Target, the sulfurtransferase complex subunit TusC from Pontibacterium: MPDKKKVLIINRRAPYGRSNARDSLDVALTCGVFEMPISILFADDGVFQLIGNHQAGDIGQKNLSANLAALPMYDIDQLFVCTESLNTHGLTFDSLEHSATQLDQTAIQQLIQDHDVVLTF

Starting design, a 94-residue minibinder: DEEFYNKLYKKLRKILKDVRKAYEEAKKSGKDKEEAKKEIKKYFKKDFQKLLDIVEDFDIDDDYINDNDSSYDDEEIIKNIKEFARIFKEIFGI

Predicted starting complex, target first:
């Protein structure tokens, strides 16, 4: 535990049209396999990764929100969401389909400072 | 600017994807978490060592990018490459 680097993943992009969110999930799951302490922050357009109300069901079956359900199986439970980003997009915290802790800008700065490795997607 | 960094980043992402797939296959075959971890470390050690050697030989730093009005994607790639090397060193005990 004290010997392992703490990893923070910052997701800034929506789950649509790019591979960034899927790449981020692959990194998170790999860290979990090897029991590295990991936290995931959703900010900017990345907050859309936490929404599970995609239309047509077929797209929703493969959406990233359902894939994030795998995170607890890898003991990844430190999820955070930027309050400012939710407000900017007109989203409410209660509309999110995953348990996450809301952070303001000061808390986000502290979160970043608390981790040894920071990856942005 | 640097096609090399894009190729290195692609190799890194491929290794991570392949590690996830290998873990899922090991679990599907009935292996527990510790057996799966050992198998993955053994199977991917050479790939990681090659990647690490490239990163260390190239001496990647922020000064290389700051001289240009670099795009955010380029800065993300360079930073992520450095951070991935730290993660893989931790995983493989190097």
């Amino acid at each position: 535990m004290p010997d392992k680097k703490k990893v923070l993943i910052i997701n800034r992009r929506a789950p649509y049209g790019r591979s960034n969110a899927r790449d981020s999930l692959d990194v998170a799951l790999t860290c979990g396999v090897f029991e590295m302490p990991i936290s995931i922050l959703f900010a900017d357009d990345g907050v859309f990764q936490l929404i599970g109300n995609h239309q047509a069901g077929d797209i929703g079956q493969k959406n990233l929100s359902a894939n994030l359900a795998a995170l607890p199986m890898y003991d990844i439970d430190q999820l955070f969401v930027c309050t400012e980003s939710l407000n900017t997009h007109g989203l409410t915290f209660d509309s999110l389909e995953h348990s996450a802790t809301q952070l303001d800008q000061t808390a986000i700065q502290q979160l970043i400072q608390d981790h040894d490795v920071v990856l942005t997607f | 600017d640097e096609e090399f960094y894009n190729k290195l980043y692609k190799k890194l992402r491929k290794i991570l994807k392949d590690v996830r797939k290998a873990y899922e296959e090991a679990k599907k075959s009935g292996k527990d978490k510790e057996e799966a971890k050992k198998e993955i470390k053994k199977y991917f050690k050479k790939d990681f060592q090659k990647l690490l050697d490239i990163v260390e030989d190239f001496d990647i730093d922020d000064d290389y990018i700051n001289d240009n009005d670099s795009s955010y994607d380029d800065e993300e790639i360079i930073k992520n490459i450095k951070e991935f090397a730290r993660i893989f060193k931790e995983i493989f005990g190097i």

The site comprised a helical face of the target, with hydrophobic V27, V33 and F34 near acidic D23 and D26, and the adjoining strand from V117 to F121. Helices 1 and 2 of the starting binder lay against the helical face, while helix 3 extended along the strand. All structures and binding outcomes described here were computed predictions, not measurements.

In design 1, the paired replacements N80D and I91A reduced predicted affinity for the target. In helix 3, N80 had rested on target L119 and hydrogen-bonded to the T120 backbone, while I91 had lain against F34 and M36. The variant could not be placed reliably. Either the new charge or the lost hydrophobic bulk could have been responsible.

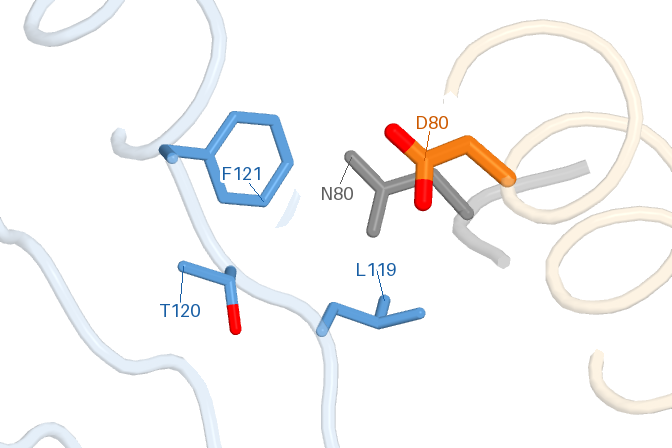
N80D near target L119, T120 and F121, with the old side chain gray, the new one orange and target residues blue. Here and below, any dashes link polar atoms that lie close in one sampled model; the text counts only contacts that most of the models share.

Design 2 indicated that if N80G were made, binding would probably be compromised. Again the modelled complex was uncertain. Glycine cannot reproduce the side-chain contacts of N80 with target L119 and T120, and it also tends to destabilize helices.

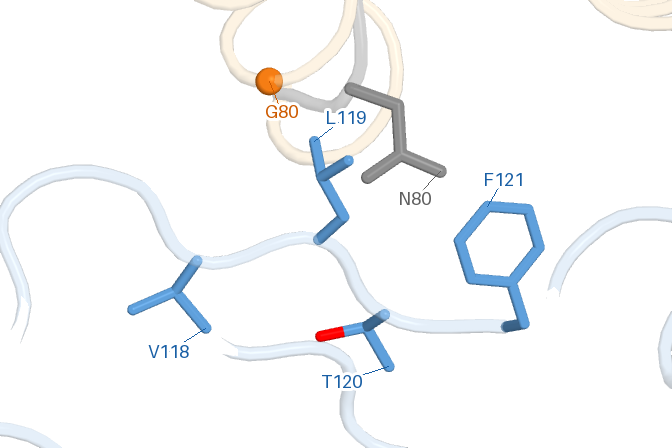
N80G beside target residues V118 to F121.

In design 3, E90M produced predicted binding equivalent to that of the running best. E90, in helix 3, had touched target K4, K5 and M36 and hydrogen-bonded to the K5 backbone. Methionine retained only the packing on K5 and M36, suggesting that the hydrogen bond was dispensable.

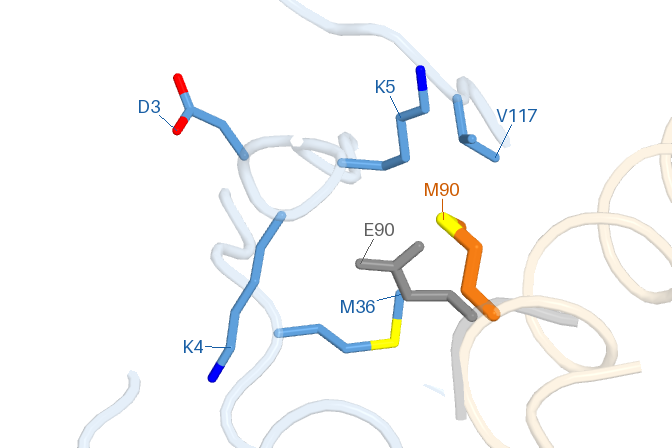
E90M with target K4, K5 and M36.

Between the running best and design 4, the D73Y variant, neither was predicted to be the better binder. D73 in helix 3 had only grazed target R13, and tyrosine found no lasting partner, so the position apparently contributed little in this pose.

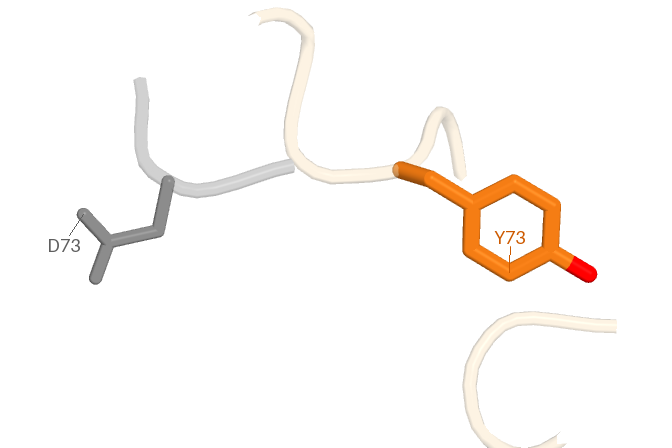
D73Y, with the old binder superposed on the new pose and no target residue near enough to draw.

The E76V replacement in design 5 was neutral with respect to predicted affinity. E76 in helix 3 had formed a salt bridge with target R13 and packed against T120, whereas valine merely brushed T120. The salt bridge thus seemed to add little, as is common for solvent-exposed ion pairs.

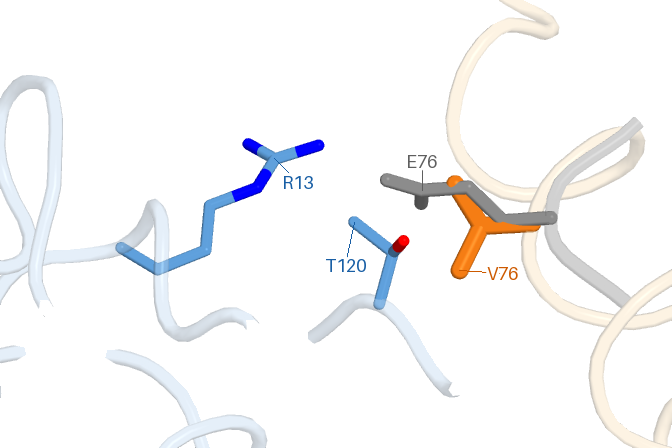
E76V with target R13 and T120.

Design 6 suggested that E90A would probably leave binding unchanged. Alanine gave up the contacts with target K4 and K5 and scarcely reached M36. Together with E90M, this implied that neither charge nor length was needed here.

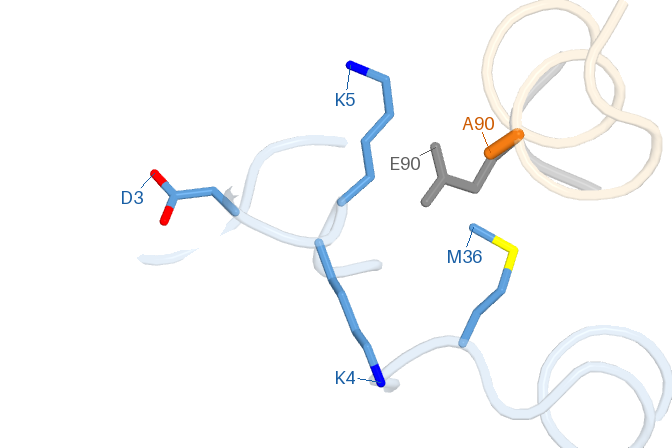
E90A with target K4, K5 and M36.

In design 7, Y23K produced much looser predicted binding than the running best. The ring of Y23, in helix 1, had lain against target V33 and Y74, and with lysine no dependable binding mode emerged. A flexible, charged side chain was presumably a poor substitute on this largely nonpolar patch.

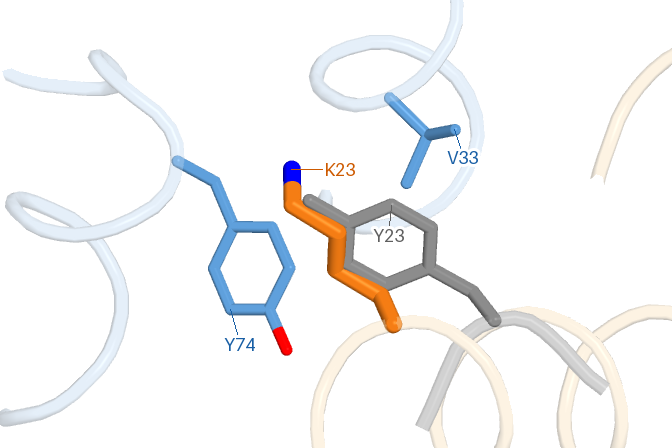
Y23K with target V33 and Y74.

Of the running best and design 8, which combined K17E and R86Y, the model preferred neither. Position 17 in helix 1 only skimmed target D26 with either charge. R86 in helix 3 had touched V117 and hydrogen-bonded to the D116 backbone, but sat near the like-charged K5. Tyrosine kept V117 and instead packed on and hydrogen-bonded to K5, while binder E90 lost its own bond to K5, possibly an even exchange.

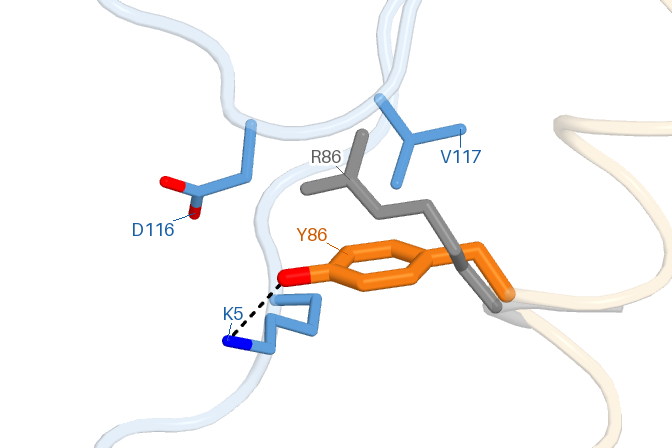
R86Y with target K5, D116 and V117.

The E24Q replacement in design 9 had no appreciable effect on computed affinity. Both side chains at this helix 1 position made only marginal contact with target Y74, so the charge apparently mattered little.

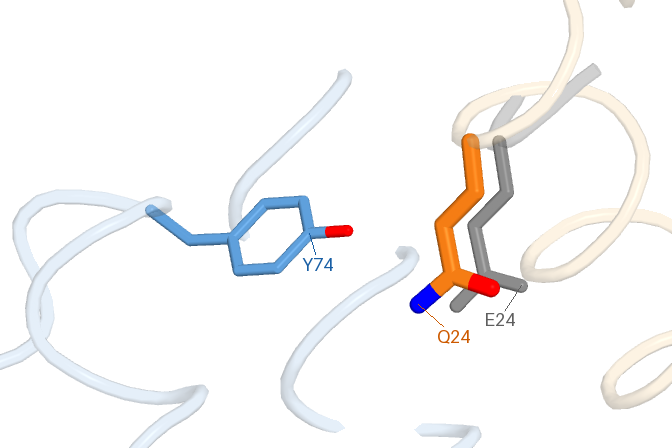
E24Q beside target Y74.

According to design 10, making I40L and F84W together would probably leave binding as it was. Leucine in helix 2 met target F34 as isoleucine had. Tryptophan in helix 3 preserved the packing of F84 on V27 and L119 and also reached F121, but the contact of binder V19 with T30 and the salt bridge of binder K33 with E35 disappeared. The site seemed to accommodate a larger ring.

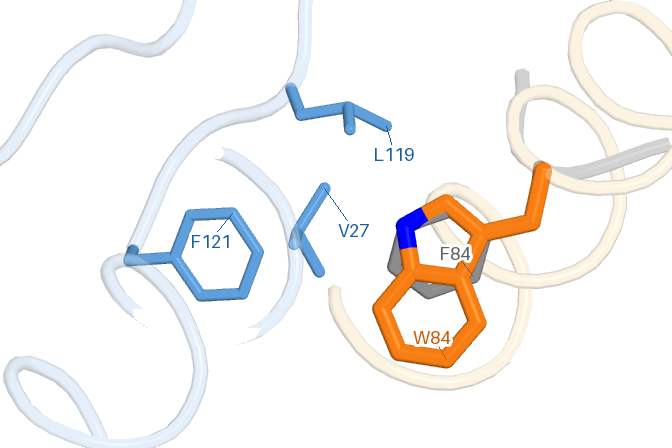
F84W with target V27, L119 and F121.

In design 11, R86Y alone gave modelled binding comparable to that of the running best. This time tyrosine hardly reached target V117 and made no bond to K5. Its hydrogen bond in design 8 was therefore not a consistent feature, and the arginine contacts appeared expendable.

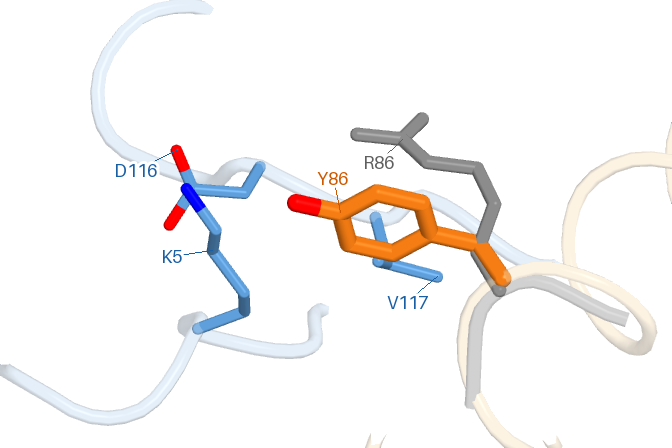
R86Y alongside target K5, D116 and V117.

Of the running best and design 12, the I91F variant, the better predicted binder was the running best. Phenylalanine still touched target F34 and M36, but other packing was lost: binder I40 on F34, N80 on L119 and R86 on V117. The ring may have been too bulky to seat properly, although the I40 and N80 contacts had also vanished without penalty in design 3.

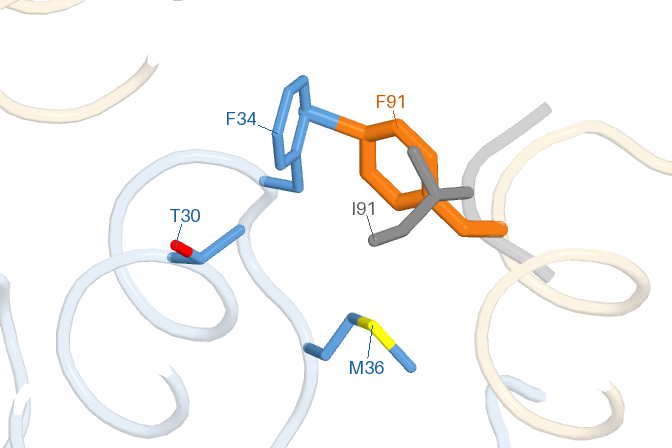
I91F with target T30, F34 and M36.

The R13E and F84R replacements in design 13 greatly reduced predicted affinity, and the complex could not be modelled with confidence. Binder R13, in helix 1, had formed a salt bridge with target D23, which glutamate would be expected to repel. Arginine at 84 brought a charge to where phenylalanine had covered V27 and L119. Both were plausible causes, and neither was tested alone.

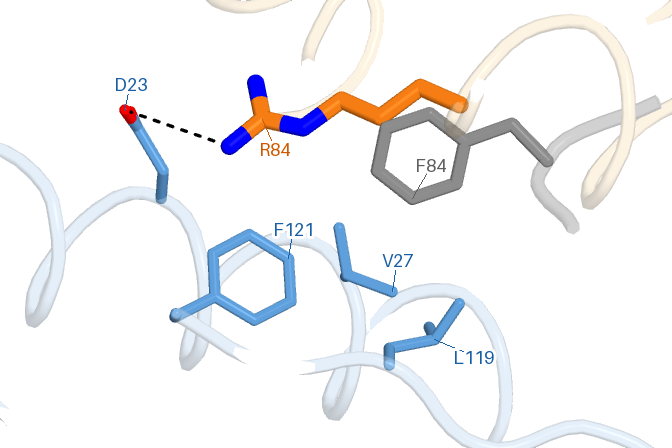
F84R with target D23, V27, L119 and F121.

Design 14 indicated that if V19I and E76N were made, binding would probably be improved. V19 in helix 1 had touched target T30 and F34, whereas isoleucine touched only F34. Asparagine gave up the R13 salt bridge and the T120 contact, and binder Y72 newly packed against target R12. These contacts did not readily explain the gain, and neither replacement could be credited separately. Both were carried forward in the new running best.

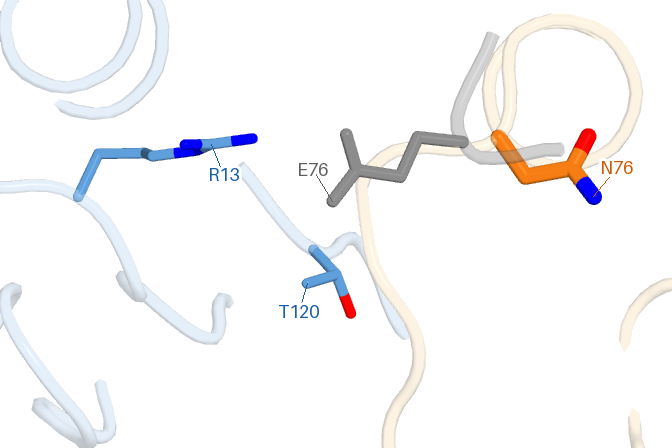
E76N with target R13 and T120.

In design 15, R86K yielded predicted binding similar to that of the new running best. Lysine stayed against target V117 but lacked the hydrogen bond to the D116 backbone, further evidence that this position was permissive.

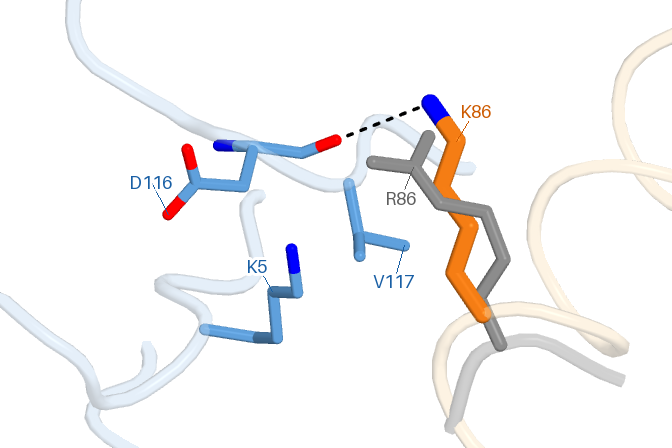
R86K with target K5, D116 and V117.

Of the running best and design 16, the E83Q variant, the better predicted binder was the variant, by a wide margin. E83 in helix 3 had lain along target V117, V118 and L119. Glutamine packed against L119 and F121 and hydrogen-bonded to the T120 backbone. Its neutral amide, which can donate a hydrogen bond, probably suited this nonpolar strand better than a carboxylate did.

The pose also shifted. Binder Y9 gained hydrogen bonds to target S19 and D23, and K17 came to rest on D26. The salt bridge of binder R20 with D26 was lost, as was the packing of I40 on F34 and of Y72 on R12. E83Q was carried forward.

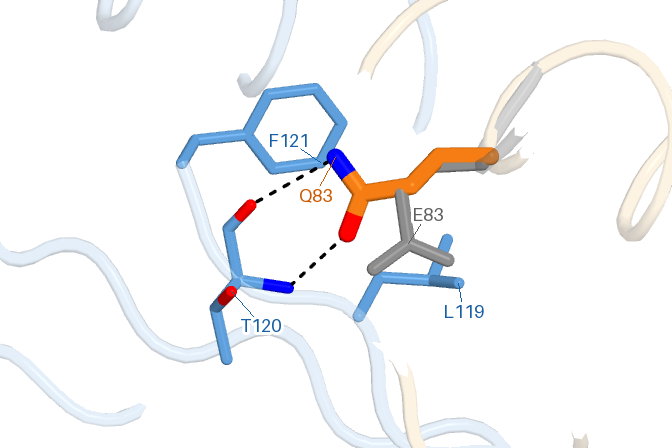
E83Q with target L119, T120 and F121, the old binder superposed on the new pose.

The K79N replacement in design 17 left predicted affinity essentially unchanged. K79 in helix 3 had hydrogen-bonded to both the backbone and the side chain of target T120, and asparagine kept only the backbone bond. New strand contacts from binder Q83 and R86 may have offset lost packing by K17 and Y64.

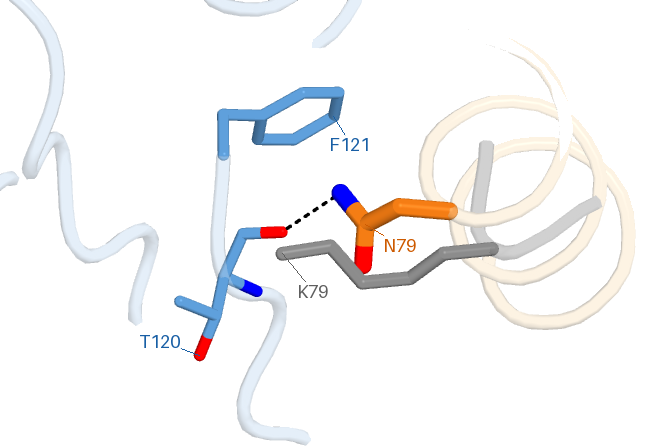
K79N with target T120 and F121.

Design 18 suggested that R20H would probably compromise binding. Like arginine, histidine in helix 1 packed against target L29 and Y74, and it even added a hydrogen bond to Y74. However, binder L16 lost its backbone hydrogen bond to T30, K37 left F34 and Q83 left F121. The shorter, stiffer side chain may have disturbed the seating of the whole binder.

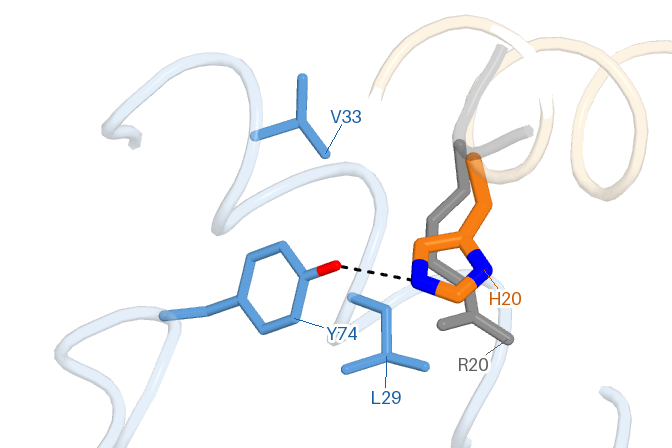
R20H with target L29, V33 and Y74.

The best design overall was design 16, which carried V19I, E76N and E83Q and was confidently modelled, with far better predicted binding than the starting design: DEEFYNKLYKKLRKILKDIRKAYEEAKKSGKDKEEAKKEIKKYFKKDFQKLLDIVEDFDIDDDYINDNDSSYDDENIIKNIKQFARIFKEIFGI

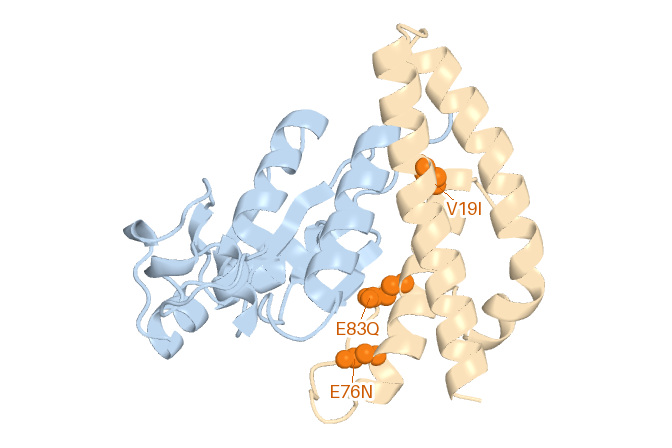
The final complex, with the target pale blue, the binder pale orange and side chains differing from the start as orange spheres.

Overall, the predictions favored hydrophobic coverage of the target's helical face, flanked by polar contacts. Binder L16, I19, F84, I87 and I91 covered the surface formed by target V27, T30, C31, F34 and M36, and Y23 lay on V33 and Y74. Tyrosine was strongly preferred to lysine at 23, isoleucine to phenylalanine at 91, and arginine to histidine at 20. Target D23 was met by binder Y9, R13 and N80.

Along the target strand, the predictions favored neutral amides and backbone hydrogen bonds. Glutamine at 83 gave the clearest single gain, asparagine at 80 was better than glycine, and binder loop residues D63 and I65 paired with the backbone of V118 and T120. Positions 17, 24, 73, 79, 86 and 90 tolerated the replacements tried, and the salt bridge at 76 was unnecessary. The changes to avoid were lysine at 23, a bulky ring at 91, histidine at 20 and glycine at 80, along with N80D, I91A, R13E and F84R, which were disfavored in pairs and not assessed singly.